# Antibody Fv variants against an ACT domain-containing protein

The target is an ACT domain-containing protein from Alphaproteobacteria.

Target sequence: MTWPANDSGATRNWLFLVEMEDGADALLRALGPFPAQGARVARMAMEVSGDIARLEVEANGLDEERAAYLRTRLQQLASVRSVAAGWR

Starting Fv, numbered sequentially along each chain: VH: QVQLVQSGAEVKKPGASVKVSCKASGYTFTDEDLNWMRQAPGQGLEWMGWIKPNSGLKTYADKFQGRVTFTLDTSISTAYMELSRLRSDDTAVYYCAREGFDGLHDLIAFDIWGQGTLVTVSS VL: DVVMTQSPLSLPVTLGQPASISCRSSQSVLEFSGNSYLHWYLQKPGQSPQLLIYLASNRASGVPDRFSGSGSGTDFTLKISRVEAEDVGVYYCMQYDSGRYTFGQGTKLEIK

Folding the sequences together gives this model.
């Protein structure tokens, strides 16, 4: 925990947008890091267009530090082209 | 200090190739993607493509497909852009830039840029 | 094929006066988590571009508060409340979608 403060240290409802290769293996690999970081997936949706799958994940139980780490882990997956992360 | 330091200016003849280096320091090289841009004299910025240092996955803009190659040497935190079959209209300043993350949102914007490398193609 | 169109392309401004630069996208800019993936860069004479505004409206570190960005969808605006001599340069918008980036053609700001 790198930001001990009222709101900045609290867990948030995080949104991740993961763009990846289309395939079941890519999807399964993209989902694994979420529970590993203590994220509770509240919603997910996927759209496929051409050779790209766009996976949206809404997760809670993450503070900023864990969400940043999760984003970095997703970015490092070989099947992942890009990750955007944010909170609401 | 996060920096990207590029190799020095080059003068090339038409038909040759050029290889520009981009050395990263001050952050973990494999954490963030790198993008290449160029800017011809008096012209705007043009995106050439990106490379992921952790996997080597890359995308080239359509205009450069078949002439540009991105490579890496992760042991020295360095990325390379090679442009082949040079023409006079390839004369430009070439830039590398890092994608950024502000801890709250993925910027997917270039927060750190190299100093640029002038490549001059003339006969 | 996204096209980013800036206007004006040349912007002479008197010191201390406001300036406004428009960036229009041929397609709706990617929006995720309430943020539009549209960024602004300033390239001062003889320098590399520097990030000025990210996600349409957030100032990058060290950017003075006289700079502000706004917009959504296809239409975005960069405003400078009071132009200073150090603001001279070329301003570029840039969008991101699906692993690809597109710059506007640039707006050259000059002091008249």
């Amino acid at each position: 925990m790198t930001w001990p403060a009222n709101d900045s240290g609290a867990t948030r409802n995080w949104l991740f947008l993961v763009e990846m290769e289309d395939g079941a293996d890519a999807l399964l690999r993209a989902l694994g890091p979420f529970p590993a970081q203590g994220a509770r997936v509240a919603r997910m949706a996927m759209e496929v267009s051409g050779d790209i799958a766009r996976l949206e994940v809404e997760a809670n139980g993450l503070d900023e530090e864990r969400a940043a780490y999760l984003r970095t882990r997703l970015q490092q997956l070989a099947s992942v082209r890009s990750v955007a992360a944010g909170w609401r | 200090q996060v920096q990207l330091v590029q190799s020095g200016a080059e003068v090339k003849k038409p038909g040759a190739s050029v290889k520009v280096s981009c050395k990263a320091s001050g952050y973990t090289f494999t954490d963030e993607d790198l993008n290449w841009m160029r800017q011809a004299p008096g012209q705007g910025l043009e995106w050439m493509g990106w490379i992921k240092p952790n996997s080597g996955l890359k995308t080239y803009a359509d205009k450069f497909q078949g002439r540009v190659t991105f490579t890496l040497d992760t042991s020295i935190s360095t990325a390379y852009m090679e442009l082949s079959r040079l023409r006079s209209d390839d004369t430009a300043v070439y830039y590398c830039a890092r994608e950024g993350f502000d801890g709250l949102h993925d910027l997917i914007a270039f927060d750190i840029w190299g100093q640029g490398t002038l490549v001059t193609v003339s006969s | 094929d996204v096209v980013m169109t800036q206007s004006p392309l040349s912007l002479p401004v008197t010191l201390g006066q406001p300036a406004s630069i428009s960036c229009r996208s041929s397609q709706s800019v990617l929006e995720f988590s309430g943020n539009s993936y549209l960024h602004w860069y300033l390239q001062k004479p003889g320098q590399s571009p520097q990030l000025l505004i990210y996600l349409a409206s957030n100032r990058a570190s060290g950017v003075p508060d006289r700079f502000s960005g706004s917009g959504s969808g296809t239409d975005f605006t960069l405003k400078i409340s009071r132009v200073e001599a150090e603001d001279v340069g070329v301003y570029y918008c840039m969008q991101y979608d699906s692993g690809r980036y597109t710059f506007g053609q640039g707006t050259k700001l000059e002091i008249k």

None of these antibodies has been made or assayed; all structures and outcomes are predictions.

## Trial 1: heavy L104F

Heavy L104F, in CDR-H3, is predicted to leave binding about the same, so the starting design remains the incumbent. The leucine rests against target E64 and W87. The larger phenylalanine meets target W3 instead, while heavy H105 gains a contact with target M1, apparently an even trade.

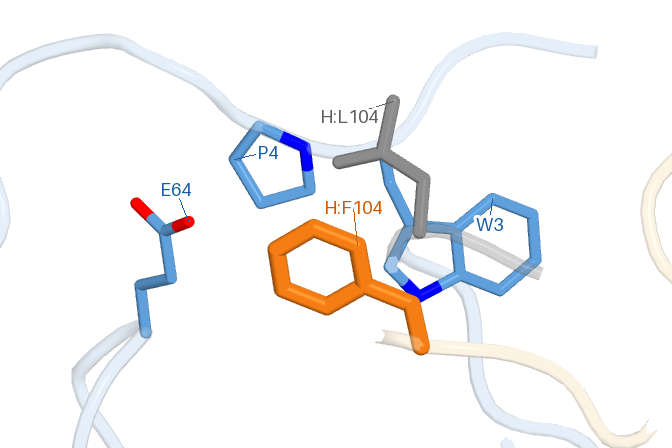
Heavy L104F near target W3, P4 and E64, with the old side chain gray, the new one orange and target residues blue. Dashes in these pictures mark polar contacts in a single prediction; a bond that most other predictions lack is treated as absent in the text.

## Trial 2: heavy L104I

The predicted effect of heavy L104I is neutral, and leucine stays. Isoleucine exchanges target E64 and W87 for W3 and A85, and its backbone hydrogen-bonds to target R71. Heavy H105 also gains packing and a hydrogen bond with target W3. The position seems to tolerate differently shaped hydrophobic side chains.

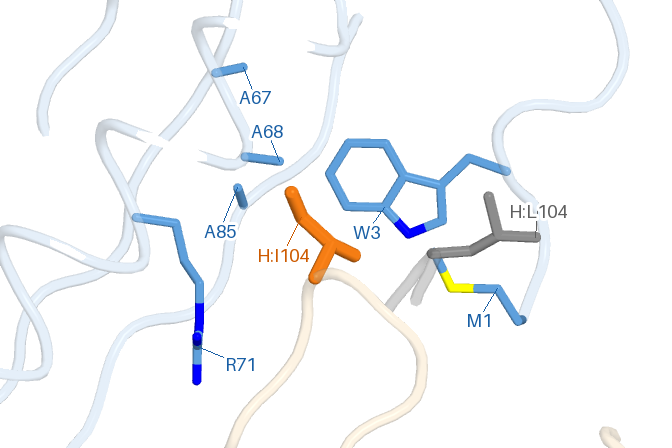
Heavy L104I among target M1, W3, A67, A68, R71 and A85.

## Trial 3: light F32G

Light F32G, in CDR-L1, is expected to hurt binding and is dropped. The phenylalanine covers a hydrophobic strand surface formed by target L15, F16, L17, A84 and A85. With glycine, the antibody cannot be placed reliably, plausibly because no side chain remains to bury this patch.

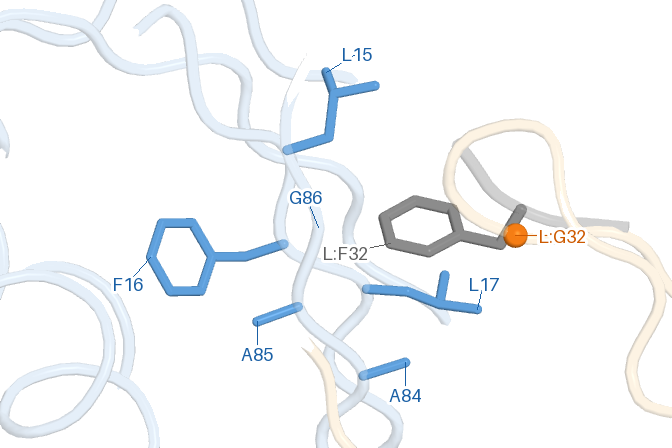
Light F32G beside target L15, F16, L17, A84, A85 and G86.

## Trial 4: heavy G103P

Heavy G103P, in CDR-H3, is predicted to improve binding and enters the incumbent. Glycine only grazes target W14 and E64, whereas the proline backbone accepts a hydrogen bond from R71 on a target helix. Proline restricts backbone motion, so it may hold the loop in a shape suited to that bond.

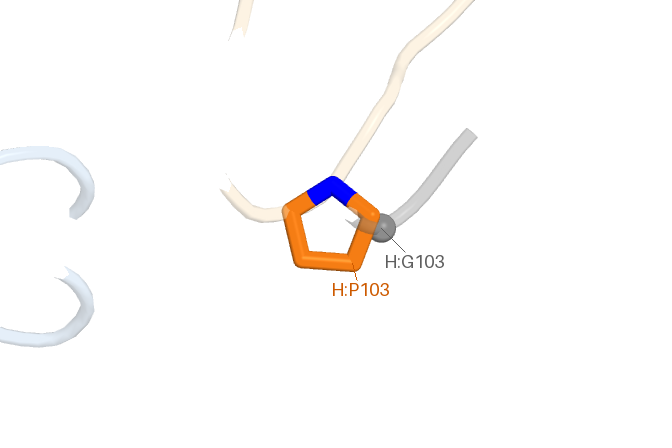
Heavy G103P, with no target residue near enough to be drawn.

## Trial 5: heavy D106F

Heavy D106F, in CDR-H3, has a strongly negative predicted effect and is set aside. The incumbent's aspartate forms a salt bridge with target R71, while the variant has no dependable modelled complex. A phenyl ring cannot pair with the arginine's charge as a carboxylate does, and its bulk may add to the cost.

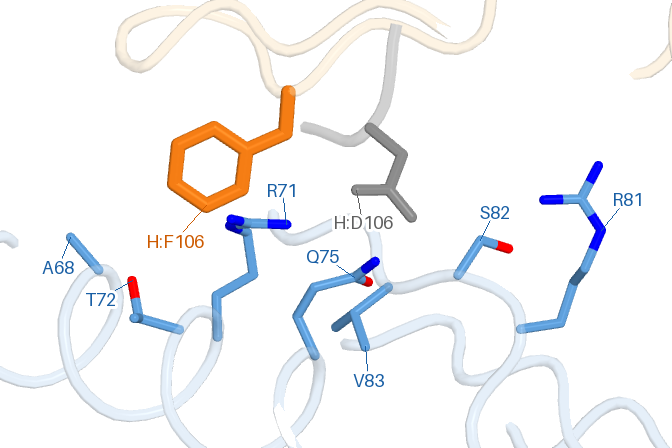
Heavy D106F with nearby target residues, including R71, Q75, S82 and V83.

## Trial 6: heavy W50D

Heavy W50D, in CDR-H2, is predicted to impair binding severely, so tryptophan stays. Its ring lies against target R81, and aromatic faces generally suit arginine's flat, charged end. Aspartate offers an opposite charge, yet the variant's placement is uncertain. Charge alone seems a poor substitute for the ring's reach and surface.

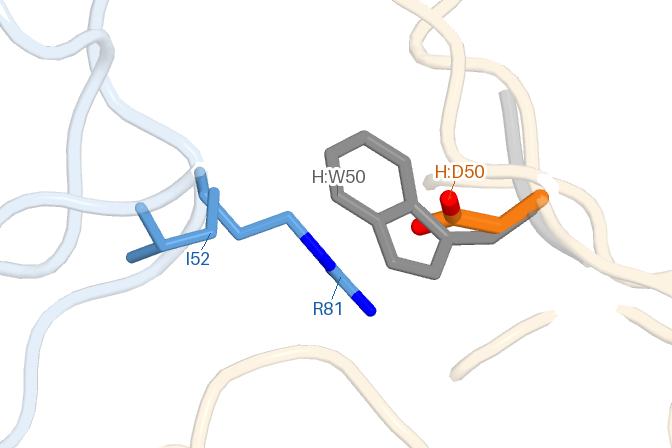
Heavy W50D next to target I52 and R81.

## Trial 7: heavy F101Y and light Y96M

Together, heavy F101Y in CDR-H3 and light Y96M in CDR-L3 are expected to hurt binding greatly, and neither is kept. In the incumbent, heavy F101 leans on target R71, and light Y96 both packs against and hydrogen-bonds to target E19. The pair adds a hydroxyl at the first site and removes an aromatic hydrogen-bond donor at the second. No trustworthy complex emerges, and the trial cannot divide the blame.

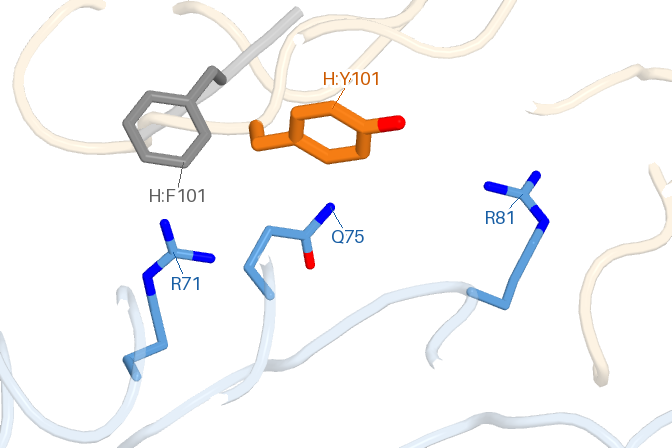
Heavy F101Y alongside target R71, Q75 and R81.

## Trial 8: heavy D106G

The predicted effect of heavy D106G is strongly negative, and the incumbent stands. Glycine removes the carboxylate that pairs with target R71, and the binding mode becomes unclear. Since a tiny and a bulky replacement both fare badly, losing the aspartate is a likelier explanation than crowding alone.

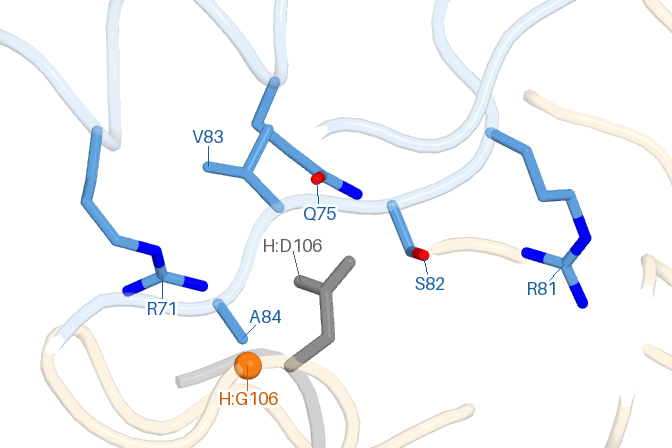
Heavy D106G with target R71, Q75 and R81 through A84.

## Trial 9: heavy K52E

Heavy K52E, in CDR-H2, is predicted to impair binding sharply and is discarded. Lysine hydrogen-bonds to the backbone of target V80 and lies along V80 and R81. Glutamate might look attractive near an arginine, but it yields no convincing arrangement, perhaps because it cannot donate a hydrogen bond to a backbone carbonyl.

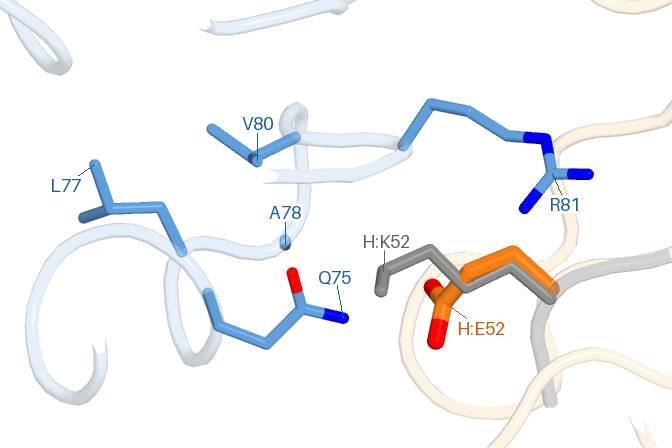
Heavy K52E near target Q75, L77, A78, V80 and R81.

## Trial 10: light Y96H

Light Y96H is expected to hurt binding badly, so tyrosine is retained. Histidine is also aromatic and polar, but it is shorter and may not reproduce tyrosine's hydrogen bond and packing with target E19. The variant's structure is too uncertain to confirm this.

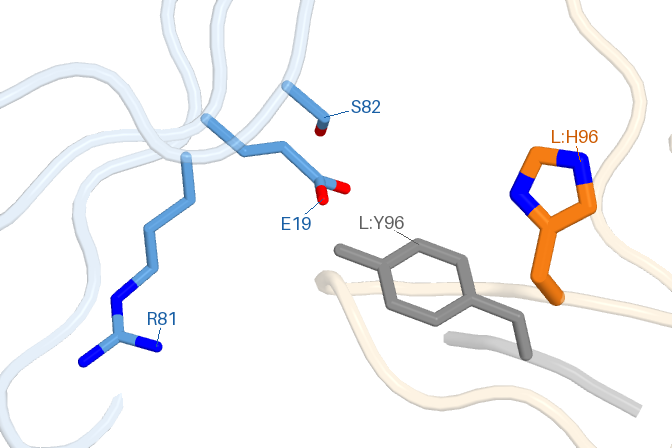
Light Y96H beside target E19, R81 and S82.

## Trial 11: heavy H105I

Heavy H105I, in CDR-H3, has a positive predicted effect and is carried forward. Histidine makes only glancing contact with target R71 and A85, while isoleucine settles against target A84. An aliphatic side chain probably suits this nonpolar spot better than a polar ring.

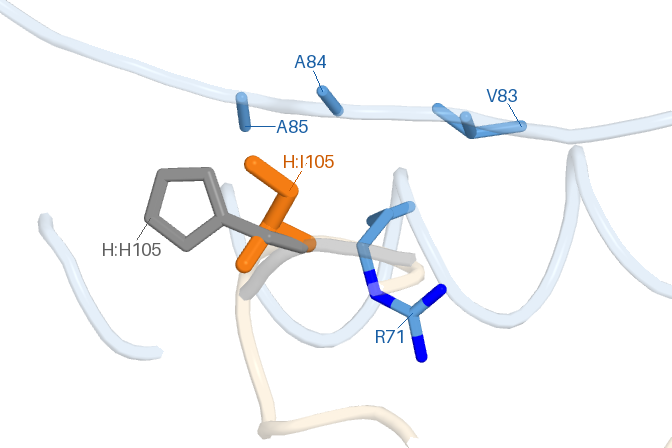
Heavy H105I with target R71, V83, A84 and A85.

## Trial 12: heavy K52G

Heavy K52G is predicted to impair binding greatly and is not adopted. It removes the side chain that touches target V80 and bonds to its backbone, leaving no reliable docking. Glycine introduces no negative charge, so both edits here point to the loss of lysine itself as the likely problem.

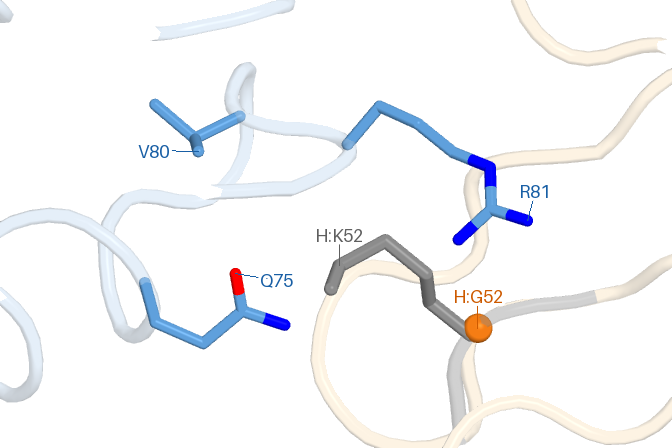
Heavy K52G near target Q75, V80 and R81.

## Trial 13: heavy I108L

Heavy I108L, in CDR-H3, is expected to help binding and joins the incumbent. Isoleucine scarcely reaches target R81 and S82. Leucine sits against S82, and heavy L104 gains contact with target A67. The two side chains are isomers, so the benefit probably comes from shape, with the branch farther from the backbone.

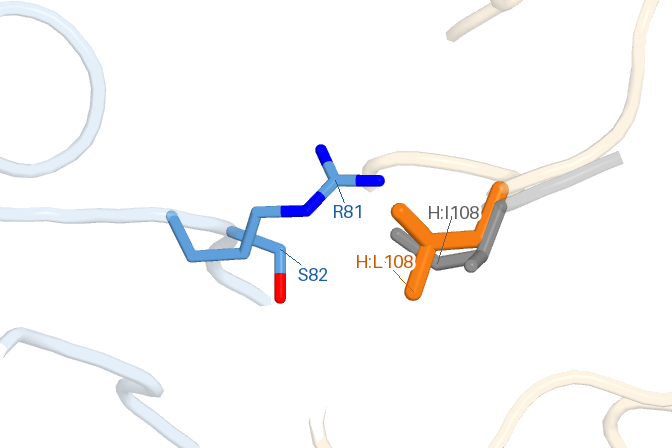
Heavy I108L next to target R81 and S82.

## Trial 14: heavy I105W and light Y96H

The predicted effect of combining heavy I105W with light Y96H is negative, and both are dropped. Tryptophan trades isoleucine's contact with target A84 for L15, A85 and G86. Histidine loses tyrosine's hydrogen bond to target E19 and merely brushes E19 and S82.

The antibody also shifts. Heavy D31 engages target M1 and heavy E32 gains a salt bridge with target R71, but heavy D33 loses its salt bridge with target R81 and heavy K52 lets go of target V80. Trial 10 makes the histidine a plausible cause of the decline; tryptophan's own effect is unknown.

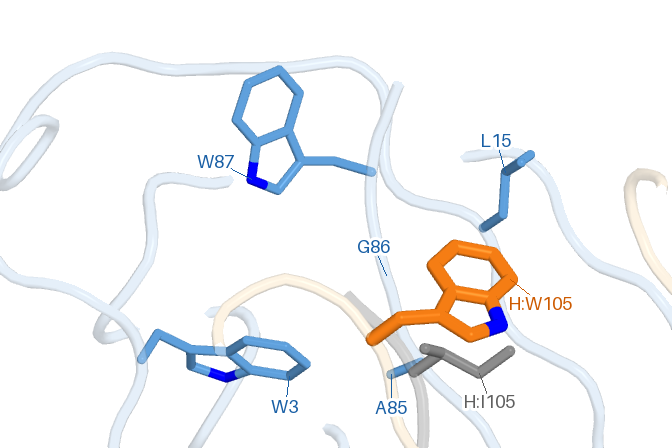
Heavy I105W among target W3, L15, A85, G86 and W87.

## Trial 15: light S33L

Light S33L, in CDR-L1, is predicted to improve binding and is kept. Serine touches target G86 and hydrogen-bonds to the backbone of target W87. Leucine gives up that bond, keeps G86 and reaches target L15, while light F32 loses contact with target F16. Covering more of the hydrophobic patch appears to outweigh both losses.

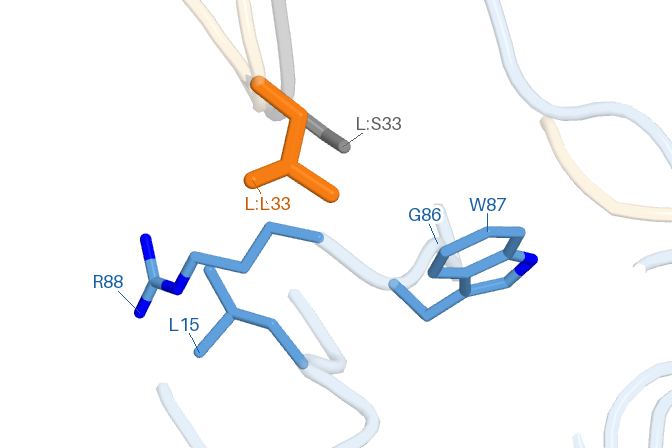
Light S33L beside target L15, G86, W87 and R88.

## Trial 16: heavy E32H and heavy D102E

Heavy E32H in CDR-H1 and heavy D102E in CDR-H3 are jointly expected to help binding, and both enter the incumbent. Heavy position 32 has no persistent target contact before or after. Heavy D102 only skims target R71, whereas E102 hydrogen-bonds to it through the glutamate's own backbone.

Elsewhere, heavy K52 gains packing with target R81 and a hydrogen bond to its backbone, although this brings two positive charges close. Light L30 loses contact with target R54. A local readjustment may explain the benefit, but neither edit can be credited alone.

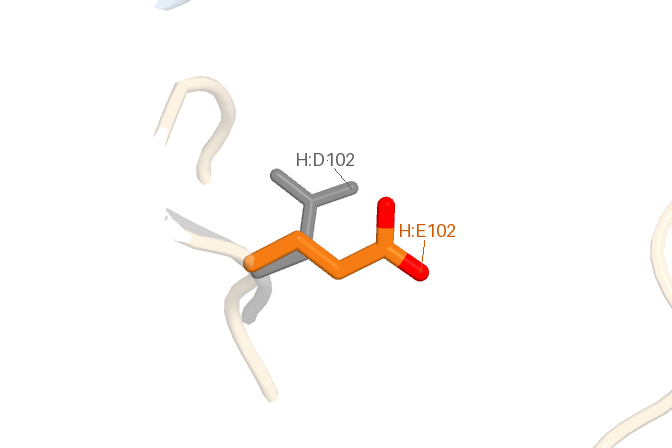
Heavy D102E, with no target residue near enough to be drawn.

## The resulting design

The best design carries heavy E32H, D102E, G103P, H105I and I108L, plus light S33L. It is predicted to bind far better than the start, and its interface is modelled with confidence.

Final sequence: VH: QVQLVQSGAEVKKPGASVKVSCKASGYTFTDHDLNWMRQAPGQGLEWMGWIKPNSGLKTYADKFQGRVTFTLDTSISTAYMELSRLRSDDTAVYYCAREGFEPLIDLLAFDIWGQGTLVTVSS VL: DVVMTQSPLSLPVTLGQPASISCRSSQSVLEFLGNSYLHWYLQKPGQSPQLLIYLASNRASGVPDRFSGSGSGTDFTLKISRVEAEDVGVYYCMQYDSGRYTFGQGTKLEIK

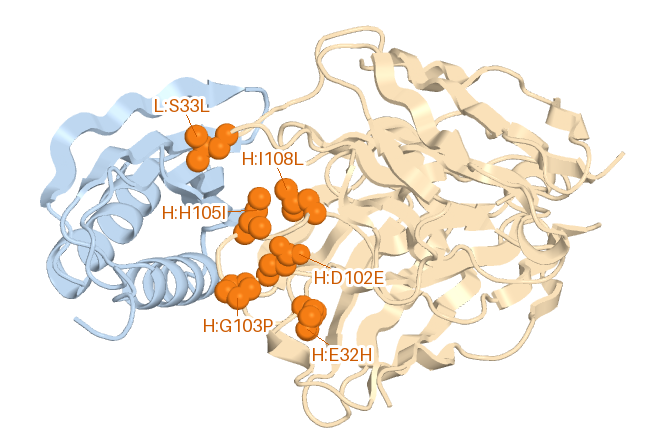
The whole final complex, with the target pale blue, the antibody pale orange and side chains that differ from the start as orange spheres.

## What this target wants from a binder

The predictions favor a binder that engages two target arginines. Target R71 pairs with an aspartate at heavy 106, rests against heavy F101 and bonds to the backbone of heavy E102 and P103. Target R81 takes a broad aromatic ring at heavy 50 and salt bridges from heavy D33 and E99. Lysine is favored at heavy 52, where it bonds to the backbone of target V80 and R81, and tyrosine at light 96, where it bonds to target E19.

Along the target's strands, the predictions favor nonpolar side chains: phenylalanine at light 32 and leucine at light 33 around target L15, isoleucine at heavy 105 on target A84, and leucine at heavy 108 on target S82. Proline is preferred to glycine at heavy 103. Heavy 104 accepts leucine, isoleucine or phenylalanine, at least in the starting design.

The changes to avoid, on these predictions, are removing the carboxylate of heavy D106, replacing heavy K52, stripping the ring from light F32, and shortening light Y96 to histidine. An acid at heavy 50 or 52 is also disfavored, despite the nearby target R81.